# Side-chain changes in a minibinder against a GH25 lysozyme

A glutamate, surrounded by aspartates and tyrosines, marks the site studied here on a GH25 family lysozyme from Lachnospiraceae. The starting design, a 73-residue minibinder, meets this site through its second and fourth helices and the loop preceding the fourth. All structures and effects on binding are computed, not measured.

Target sequence: MALNGIDISNHQKGLNLKDITCDFVICKATEGTTFVDKYCDGFMQQAVKLGKKVGVYHFASGKSSGKAEADFFLSHVQGYIGKAILVLDWEAGAVAKGPAYAKEFLDRVKEKTGIKPMLYSYNNCINAYDWSGVKNADYGLWNAGYYNGYTEMGYTPKAPLKGGLGAWGSCAMYQYTSSGKLTGWPGHLDLDVFYGDAAAWDKYAGGSAGAGTSIAKPAPAPIPAVNPTNQSMKNAQIHINNFTDAGIPEDGKNGPKTRKGLIMALQTACNMDYSSGLTVDGKIGEKTNAARDLHYVKRGEKQYLVTFVEIGLTALGYYSGAVEAPGIFGGGLETAVDKFQNDTGLNNDKVAGRNVMDMILRKMGCI

Starting binder sequence: MFSDEEVLEAFRKNPIAAMLFLARVMEQPGGREFLDAFFRKELGDDDDRDYRGKRPHQLVELYYNRLAQRRAR

Computed backbone of the complex, before any changes:
């Protein structure tokens, strides 16, 4: 019941959506009353051709009235009205104008199109200003708040909300990182989760009547986030250097050398346990994938593949126990695997098999 | 012009003040280059990061998350 997607602008010049796995894409169209993002149309046409859900956003400058900025936005997205979710990005300079400015923009869009646009804003702004007017007018929320500061490898649709949702009881969409990595783009991406299905998306885009028609995730009670630490990464790097001859920096940063070292740990473990004959070169290829996919470890086992799982989950902040060679799959590691499976949406069988090992590699940026 | 201490002072106030200050810096010539250098110095030179392409609130979140991680040690 959730869609995964990205939001992009001219900063993603050269991105080909055919190379990106996503359910939706939201593109910057305009800013203020003078800026048109010249890549918006190309991205939107790619997305529509690929059958993806789409949205467009306007970055509020606050230098002209909300009505003037709304009129400028609509004049440049006419062909997408009824197809794309319409979004006001309210941050930065527009904050000086308060929520009344946002409401003026949103009301103008609704007046001109019959479609209720969505508000995007920074979580601290959502909580610091009185949004009751916007919420009571039934405009949906796209909340931006980052539950950790590390690179996010692949989508995390179960990412915990950070902070409250102000006047809203729930948000329709959550931007949980600006440091996402997806296959098909070498840089960072904004990653989003939409708390609904394709039909719910289409209701937002098509302007189904003014009741809240989306399936939205209720705001969770504030809870402490479980995040990897600089020290957990340093510990994993030390273990990589103890288990392999990778000789990587022990600096707490998940850089290319750390990712290579982790792959070398997998290759070493497969060779030690199963005589897989892998070249220990830190490169993921068909032979390494085949060896990984054949094997699993679980509670009570003592093998080098356990050492790899311990290292990977140490790096990701899930495991803080001993890392042996060969590793011992004890209760501490079982608890770590259980939590990792729950947090990443895997089948929670407490077995570190192909899906767990693949997810470890994905979350570390190895694949 | 800009100084590292002005950025640090904005962060010491609160996240919204920091966001607004960064937005003002980004509106000025050379502002994005200055902030890129600042964040590389404060958060590290990570080949996987591009501070120049981030929005003000994104940089604020990154900074506070990294600061919180350092203090937890």
């Amino acid at each position: 019941m959730a869609l995964n997607g990205i939001d992009i602008s001219n900063h993603q010049k050269g991105l080909n959506l055919k190379d990106i796995t996503c359910d939706f894409v939201i593109c910057k169209a305009t800013e203020g009353t003078t800026f048109v993002d010249k890549y918006c149309d190309g991205f939107m046409q790619q997305a529509v051709k690929l059958g993806k859900k789409v949205g467009v956003y306007h970055f509020a400058s606050g230098k002209s009235s909300g009505k003037a900025e709304a009129d400028f936005f609509l004049s440049h997205v006419q062909g997408y009205i009824g197809k794309a979710i319409l979004v006001l990005d309210w941050e930065a300079g527009a904050v000086a104008k308060g929520p009344a400015y946002a409401k003026e923009f949103l009301d103008r869009v609704k007046e001109k199109t019959g479609i209720k646009p969505m508000l995007y804003s920074y979580n601290n702004c959502i909580n610091a200003y009185d949004w009751s007017g916007v919420k009571n007018a039934d405009y949906g929320l796209w909340n931006a708040g980052y539950y950790n500061g590390y690179t996010e490898m692949g989508y995390t649709p179960k990412a915990p909300l950070k902070g409250g949702l102000g006047a809203w009881g729930s948000c329709a969409m959550y931007q949980y990182t600006s440091s996402g990595k997806l296959t098909g783009w070498p840089g960072h991406l904004d990653l989003d989760v939409f708390y609904g299905d394709a039909a719910a998306w289409d209701k937002y885009a098509g302007g189904s009547a003014g009741a809240g028609t989306s399936i939205a995730k209720p705001a969770p009670a504030p809870i402490p986030a479980v995040n990897p630490t600089n020290q957990s990464m340093k510990n994993a790097q030390i273990h990589i250097n103890n288990f392999t001859d990778a000789g990587i920096p022990e600096d707490g940063k998940n850089g290319p050398k750390t990712r290579k070292g982790l792959i070398m740990a997998l290759q070493t473990a497969c060779n030690m346990d199963y005589s897989s004959g892998l070249t220990v070169d830190g490169k993921i290829g068909e032979k390494t994938n085949a060896a990984r996919d054949l094997h699993y470890v679980k509670r009570g086992e003592k093998q080098y593949l356990v050492t790899f799982v311990e290292i990977g989950l140490t790096a990701l902040g899930y495991y803080s126990g001993a890392v042996e060679a060969p590793g011992i799959f004890g209760g501490g590691l079982e608890t770590a695997v259980d939590k990792f499976q729950n947090d990443t949406g895997l089948n929670n069988d407490k077995v570190a098999g192909r899906n767990v090992m693949d997810m470890i590699l994905r979350k570390m940026g190895c694949i | 012009m800009f100084s590292d201490e002005e950025v640090l002072e904005a962060f010491r106030k609160n996240p919204i003040a920091a966001m607004l200050f960064l937005a003002r810096v980004m509106e000025q010539p050379g502002g994005r280059e200055f902030l890129d250098a600042f964040f590389r110095k404060e958060l590290g030179d990570d080949d996987d990061r591009d501070y120049r392409g981030k929005r003000p609130h994104q940089l604020v979140e990154l900074y506070y998350n990294r600061l919180a991680q350092r203090r937890a040690r």

Each variant changes residues of the binder and is compared with its parent, the best design up to that point.

## The two contact helices and the loop

His57Arg + Asn65Leu alters the fourth helix. His57 hydrogen-bonds to target Glu91 and Tyr120, and Asn65 to target Lys162 and the backbone of Tyr146 and Asn148. The predicted result is a large setback, and the parent stays. The variant cannot be placed reliably on the target. Arginine may be too long and leucine cannot form side-chain hydrogen bonds, but neither effect is isolated.

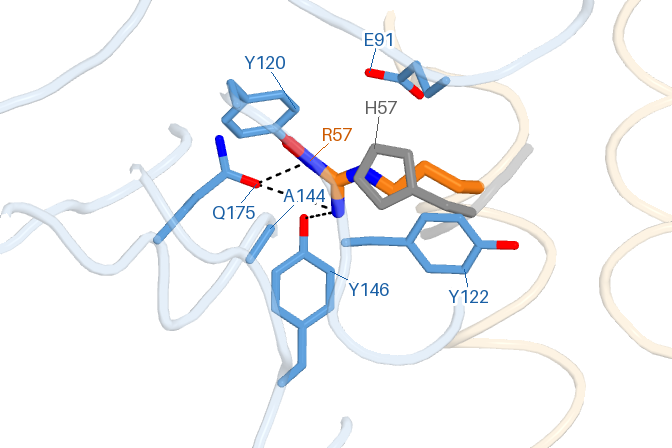
His57Arg, with the old side chain gray, the new one orange, and target residues including Glu91, Tyr120 and Tyr122 blue. Each close-up shows one of several predicted models, with close polar atoms joined by dashes; the discussion ignores those that don't recur across predictions.

Pro15Leu + Glu27Leu alters the second helix, where Pro15 rests against target Tyr122 and Asn124 and Glu27 grazes target Lys63. Under these changes, predicted affinity falls steeply. No dependable binding geometry emerges, so the cause remains open.

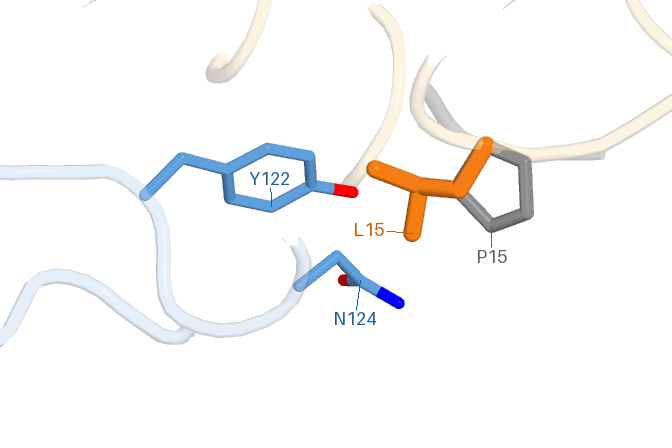
Pro15Leu near target Tyr122 and Asn124, with the variant laid onto the parent's pose.

Ile16Leu + Lys54Phe + Arg55Ser + Glu61Asn spans the interface. Ile16 touches target Asn124 and Cys125, and Lys54 bonds to the backbone of target Ser178. Arg55 forms salt bridges with target Asp7, Asp89, Glu91 and Asp190, as Glu61 does with target Lys162. Following these changes, modelled binding is greatly reduced, and the binder's placement is uncertain. Lost charge pairing is a plausible cause, although no single change can be blamed.

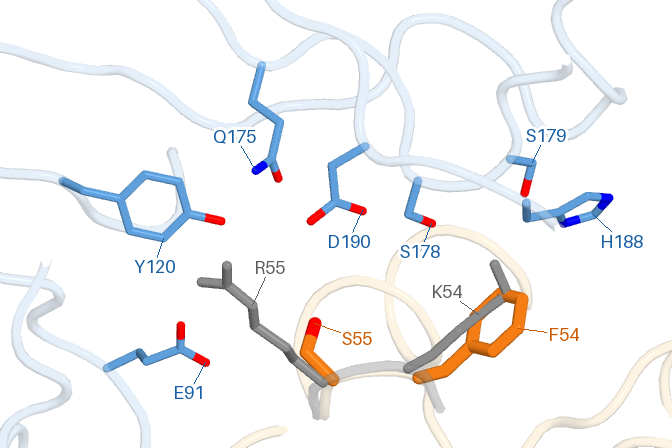
Arg55Ser + Lys54Phe laid onto the parent's pose, near target Glu91, Ser178 and Asp190.

Leu20Phe enlarges a side chain that lies against target Ala92 and Val95. The variant is probably indistinguishable from the parent in predicted binding and is not kept. The ring meets target Gly93 and Ala96 instead, suggesting that this patch accommodates more than one hydrophobic shape.

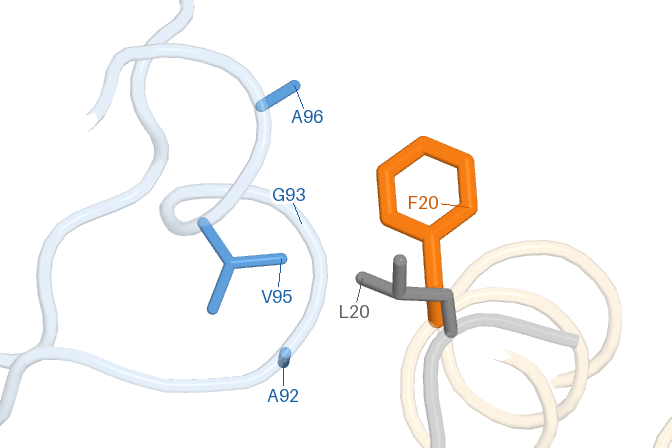
Leu20Phe beside target Ala92, Gly93, Val95 and Ala96.

## The acidic pocket and its rim

In Gly44Thr + Asp48Glu + Gly53Asn + Gln69Glu, the substantial contact at stake is that of Gln69 with target Tyr150. Asp48 and Gly53 only brush target His188 and His11, respectively, and Gly44 has no lasting partner. The prediction amounts to a major setback, with no trustworthy pose. The loop may need the backbone freedom of glycine, or added negative charge may suit the acidic site poorly.

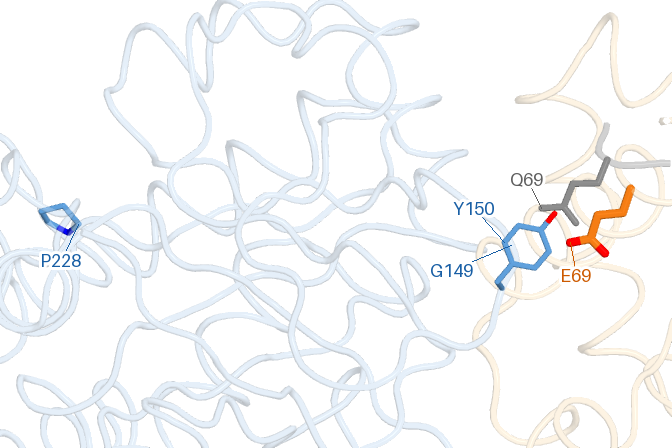
Gln69Glu with target Gly149, Tyr150 and Pro228.

Arg55Tyr + Asn65Gln replaces the arginine among the target's carboxylates and the asparagine bonded to target Lys162. Under this pair, computed affinity drops sharply. Tyr55 hydrogen-bonds to target Tyr57 and touches Phe59 and Glu91, but the salt bridges are gone. Gln65 keeps the bond to the target's Tyr146 backbone while losing those to Asn148 and Lys162. A neutral ring probably compensates the clustered acids poorly, though either change may contribute.

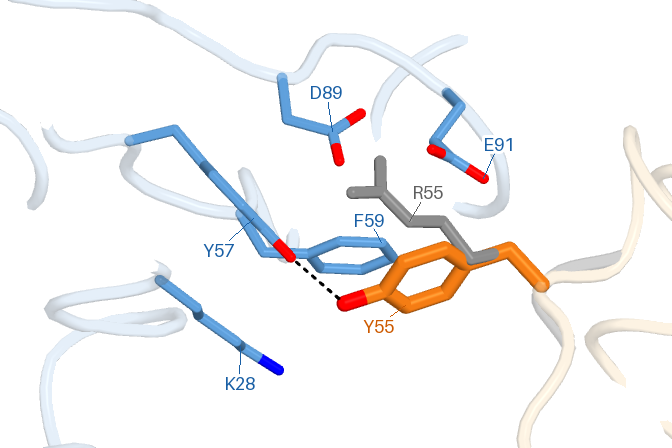
Arg55Tyr among target Tyr57, Phe59, Asp89 and Glu91, with the parent laid onto the new pose.

Arg49Gln + Leu62Ile acts at the rim. Arg49 bonds to target Ser179 and leans on His188, while Leu62 skims target Gly149. Following these changes, predicted binding is enhanced, and the variant becomes the parent. Gln49 retains the arginine's contacts without its charge, Ile62 remains peripheral, and binder Arg66 now reaches target Tyr150. These small differences do not clearly explain the gain or assign it to either change.

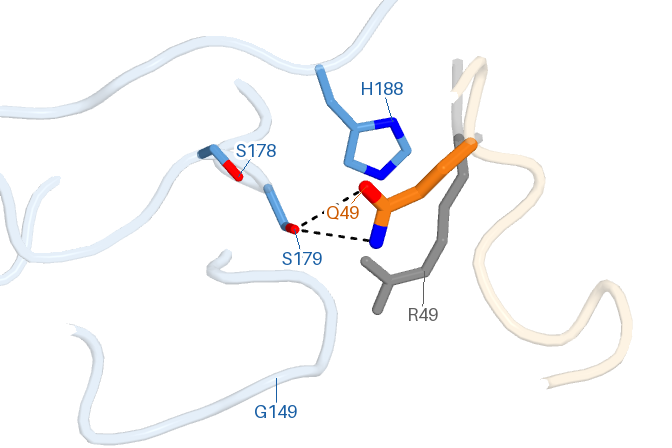
Arg49Gln near target Ser179 and His188, with the earlier binder laid onto the new pose.

## Around the target's tyrosines

Met19Glu + Leu22Phe replaces a methionine lying against target Tyr122 and Cys125 and a leucine with no stable target contact. The variant is predicted to be probably looser than the parent and is set aside. Glu19 bonds to target Tyr122 and the Ala92 backbone but sits near target Glu91. The binder shifts, and its His57 loses the bond to Glu91. Charge repulsion could offset the new bonds in this background, but the effect of Phe22 is not separated.

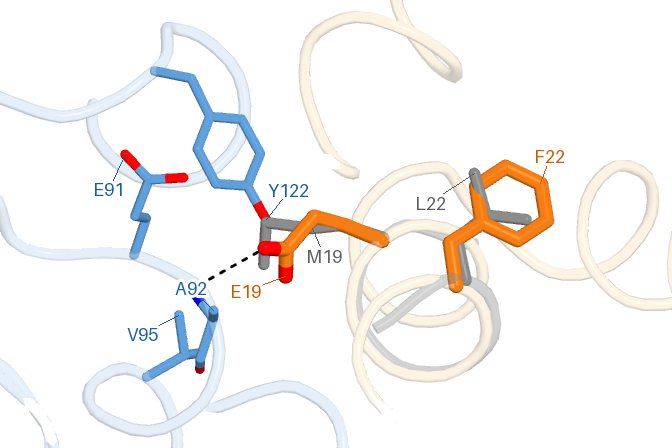
Met19Glu + Leu22Phe with target Glu91, Ala92 and Tyr122, the parent laid onto the new pose.

Gln58Arg changes a residue that hydrogen-bonds to target Tyr146, Gln175 and Asp190. The computed outcome is a severe setback, without a credible pose. Although a target aspartate is nearby, the position seems to depend more on glutamine's size and its ability to both donate and accept hydrogen bonds than on opposite charge.

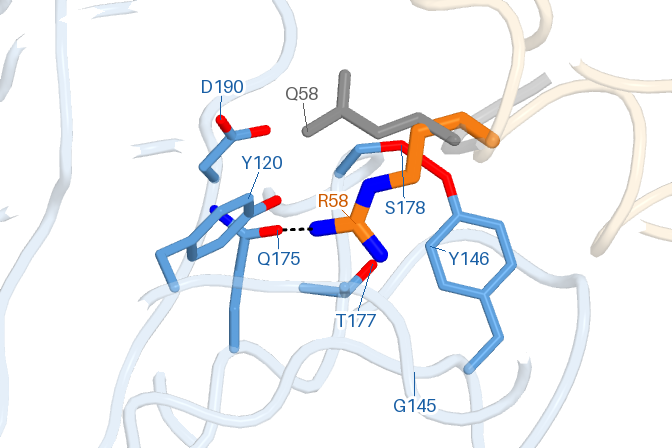
Gln58Arg among target Tyr146, Gln175, Ser178 and Asp190.

Lys54His + Gln58Tyr replaces the same glutamine and the lysine bonded to the target's Ser178 backbone. Under these changes, expected affinity moves far downward. The complex is too uncertain to assign contacts, but rigid rings may be unable to reproduce the original hydrogen bonds.

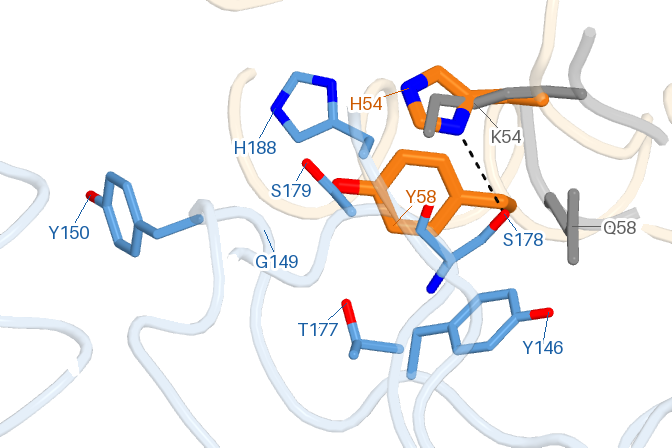
Lys54His + Gln58Tyr near target Tyr146, Ser178 and His188.

## The outer loop and the helical faces

Asp48Pro changes a loop residue in glancing contact with target His188. Following this change, modelled binding is enhanced, and Pro48 is carried forward. Proline makes no persistent contact itself, but binder Asp47, Lys54 and the Gln49 backbone gain hydrogen bonds to His188, while some bonds elsewhere are lost. The benefit is probably indirect, through a stiffer loop or the removal of a negative charge.

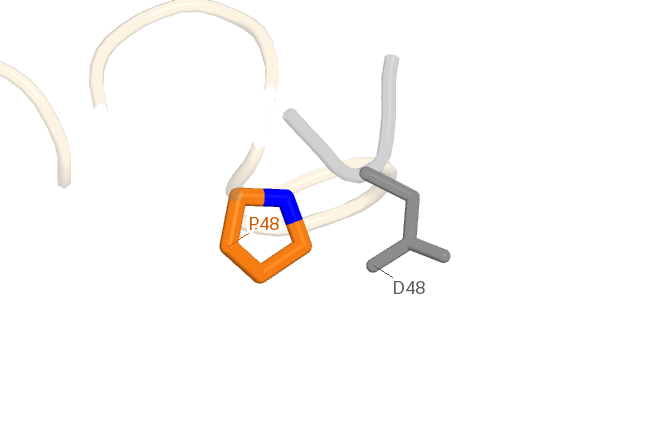
Asp48Pro, with no target residue close enough to be drawn.

Pro15Ala + Met19Glu changes residues that both touch target Tyr122, with Pro15 also meeting Asn124. The predicted result is a setback, and the parent stays. Ala15 keeps only Asn124, and Glu19 again bonds to target Tyr122 and the Ala92 backbone, close to Glu91. The binder shifts, and its Asp47 moves from target His188 to Tyr150 and Thr151. Here the new bonds may not repay the lost packing and the repulsion.

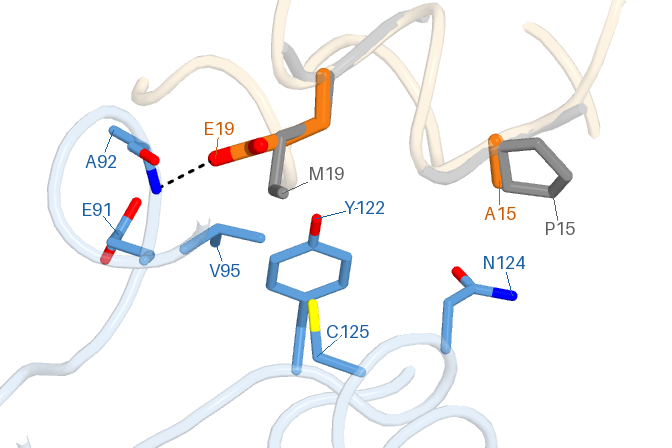
Pro15Ala + Met19Glu with target Glu91, Ala92, Tyr122 and Asn124.

Phe11Leu + Pro15Ala + Met19Glu + Arg73Phe repeats that pair beside target Tyr122 and adds changes at two positions lacking regular target contact. Under this combination, predicted affinity moves upward, and all four changes enter the parent. Ala15, Glu19 and Asp47 make the same contacts as in the preceding variant, so those contacts do not explain the reversal. It traces to Phe11Leu, Arg73Phe or both, perhaps acting through the binder's own fold.

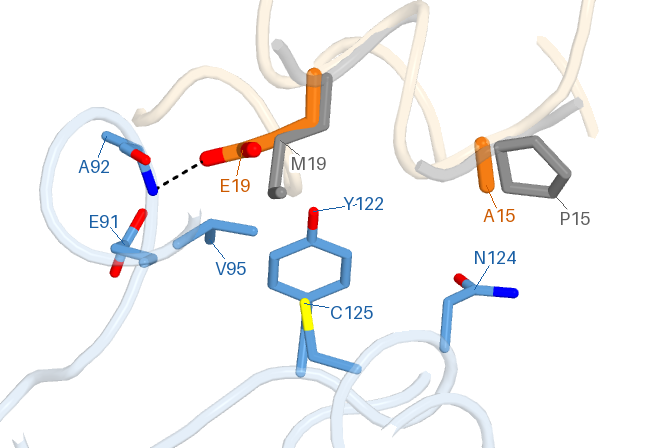
Pro15Ala + Met19Glu within the four-change variant, near target Glu91, Ala92, Tyr122 and Asn124.

Gln58Tyr, now alone, replaces the amide bonded to target Tyr146, Gln175 and Asp190. Following this change, computed binding is greatly reduced, and the parent is retained. Tyr58 still lies against target Tyr146 and Ser178 and bonds to Ser179, but the original hydrogen bonds disappear. As with arginine, a larger side chain appears unable to reproduce that network.

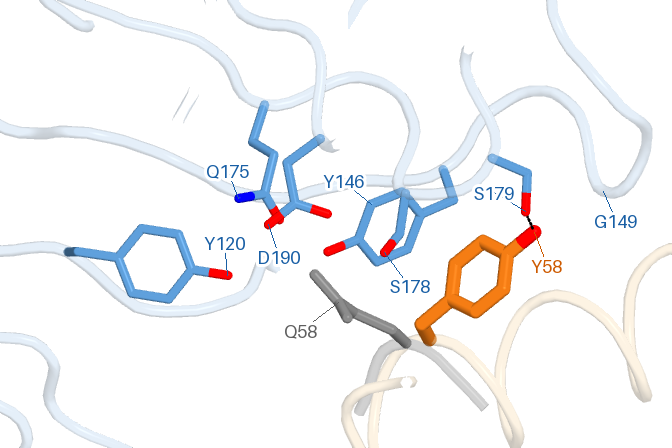
Gln58Tyr among target Tyr146, Gln175, Ser179 and Asp190.

## The interface as a whole

The best design carries Phe11Leu + Pro15Ala + Met19Glu + Asp48Pro + Arg49Gln + Leu62Ile + Arg73Phe. Its interface is modelled with confidence, and its predicted binding is far better than that of the starting design.

Final binder sequence: MFSDEEVLEALRKNAIAAELFLARVMEQPGGREFLDAFFRKELGDDDPQDYRGKRPHQLVEIYYNRLAQRRAF

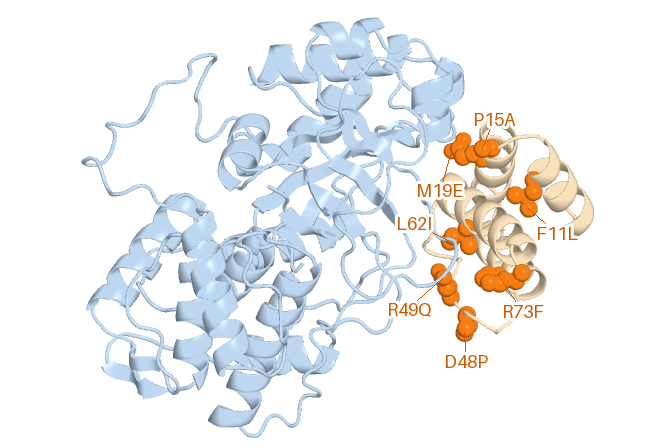
The final complex, with the target pale blue, the binder pale orange and side chains that differ from the start as orange spheres.

The predictions favor a binder with a closely matched polar core: Arg55 against target Asp7, Asp89 and Glu91, and Gln58 bonded to target Tyr146, Gln175 and Asp190. Binder His57 adds a hydrogen bond to target Tyr120, while Glu61 and Asn65 engage target Lys162. The evidence is cleanest for Gln58, since the others change only in combination.

Around this core, the favored design keeps hydrophobic side chains at binder positions 16, 20 and 23, with either leucine or phenylalanine tolerated at 20. Proline is preferred to aspartate at 48, and neutral glutamine suffices at 49. Glutamate at 19 is accepted only in one of the combinations tried. The predictions argue against bulky replacements at 58, against removing the positive charge at 55, and against assuming that residues with little target contact can be changed without consequence.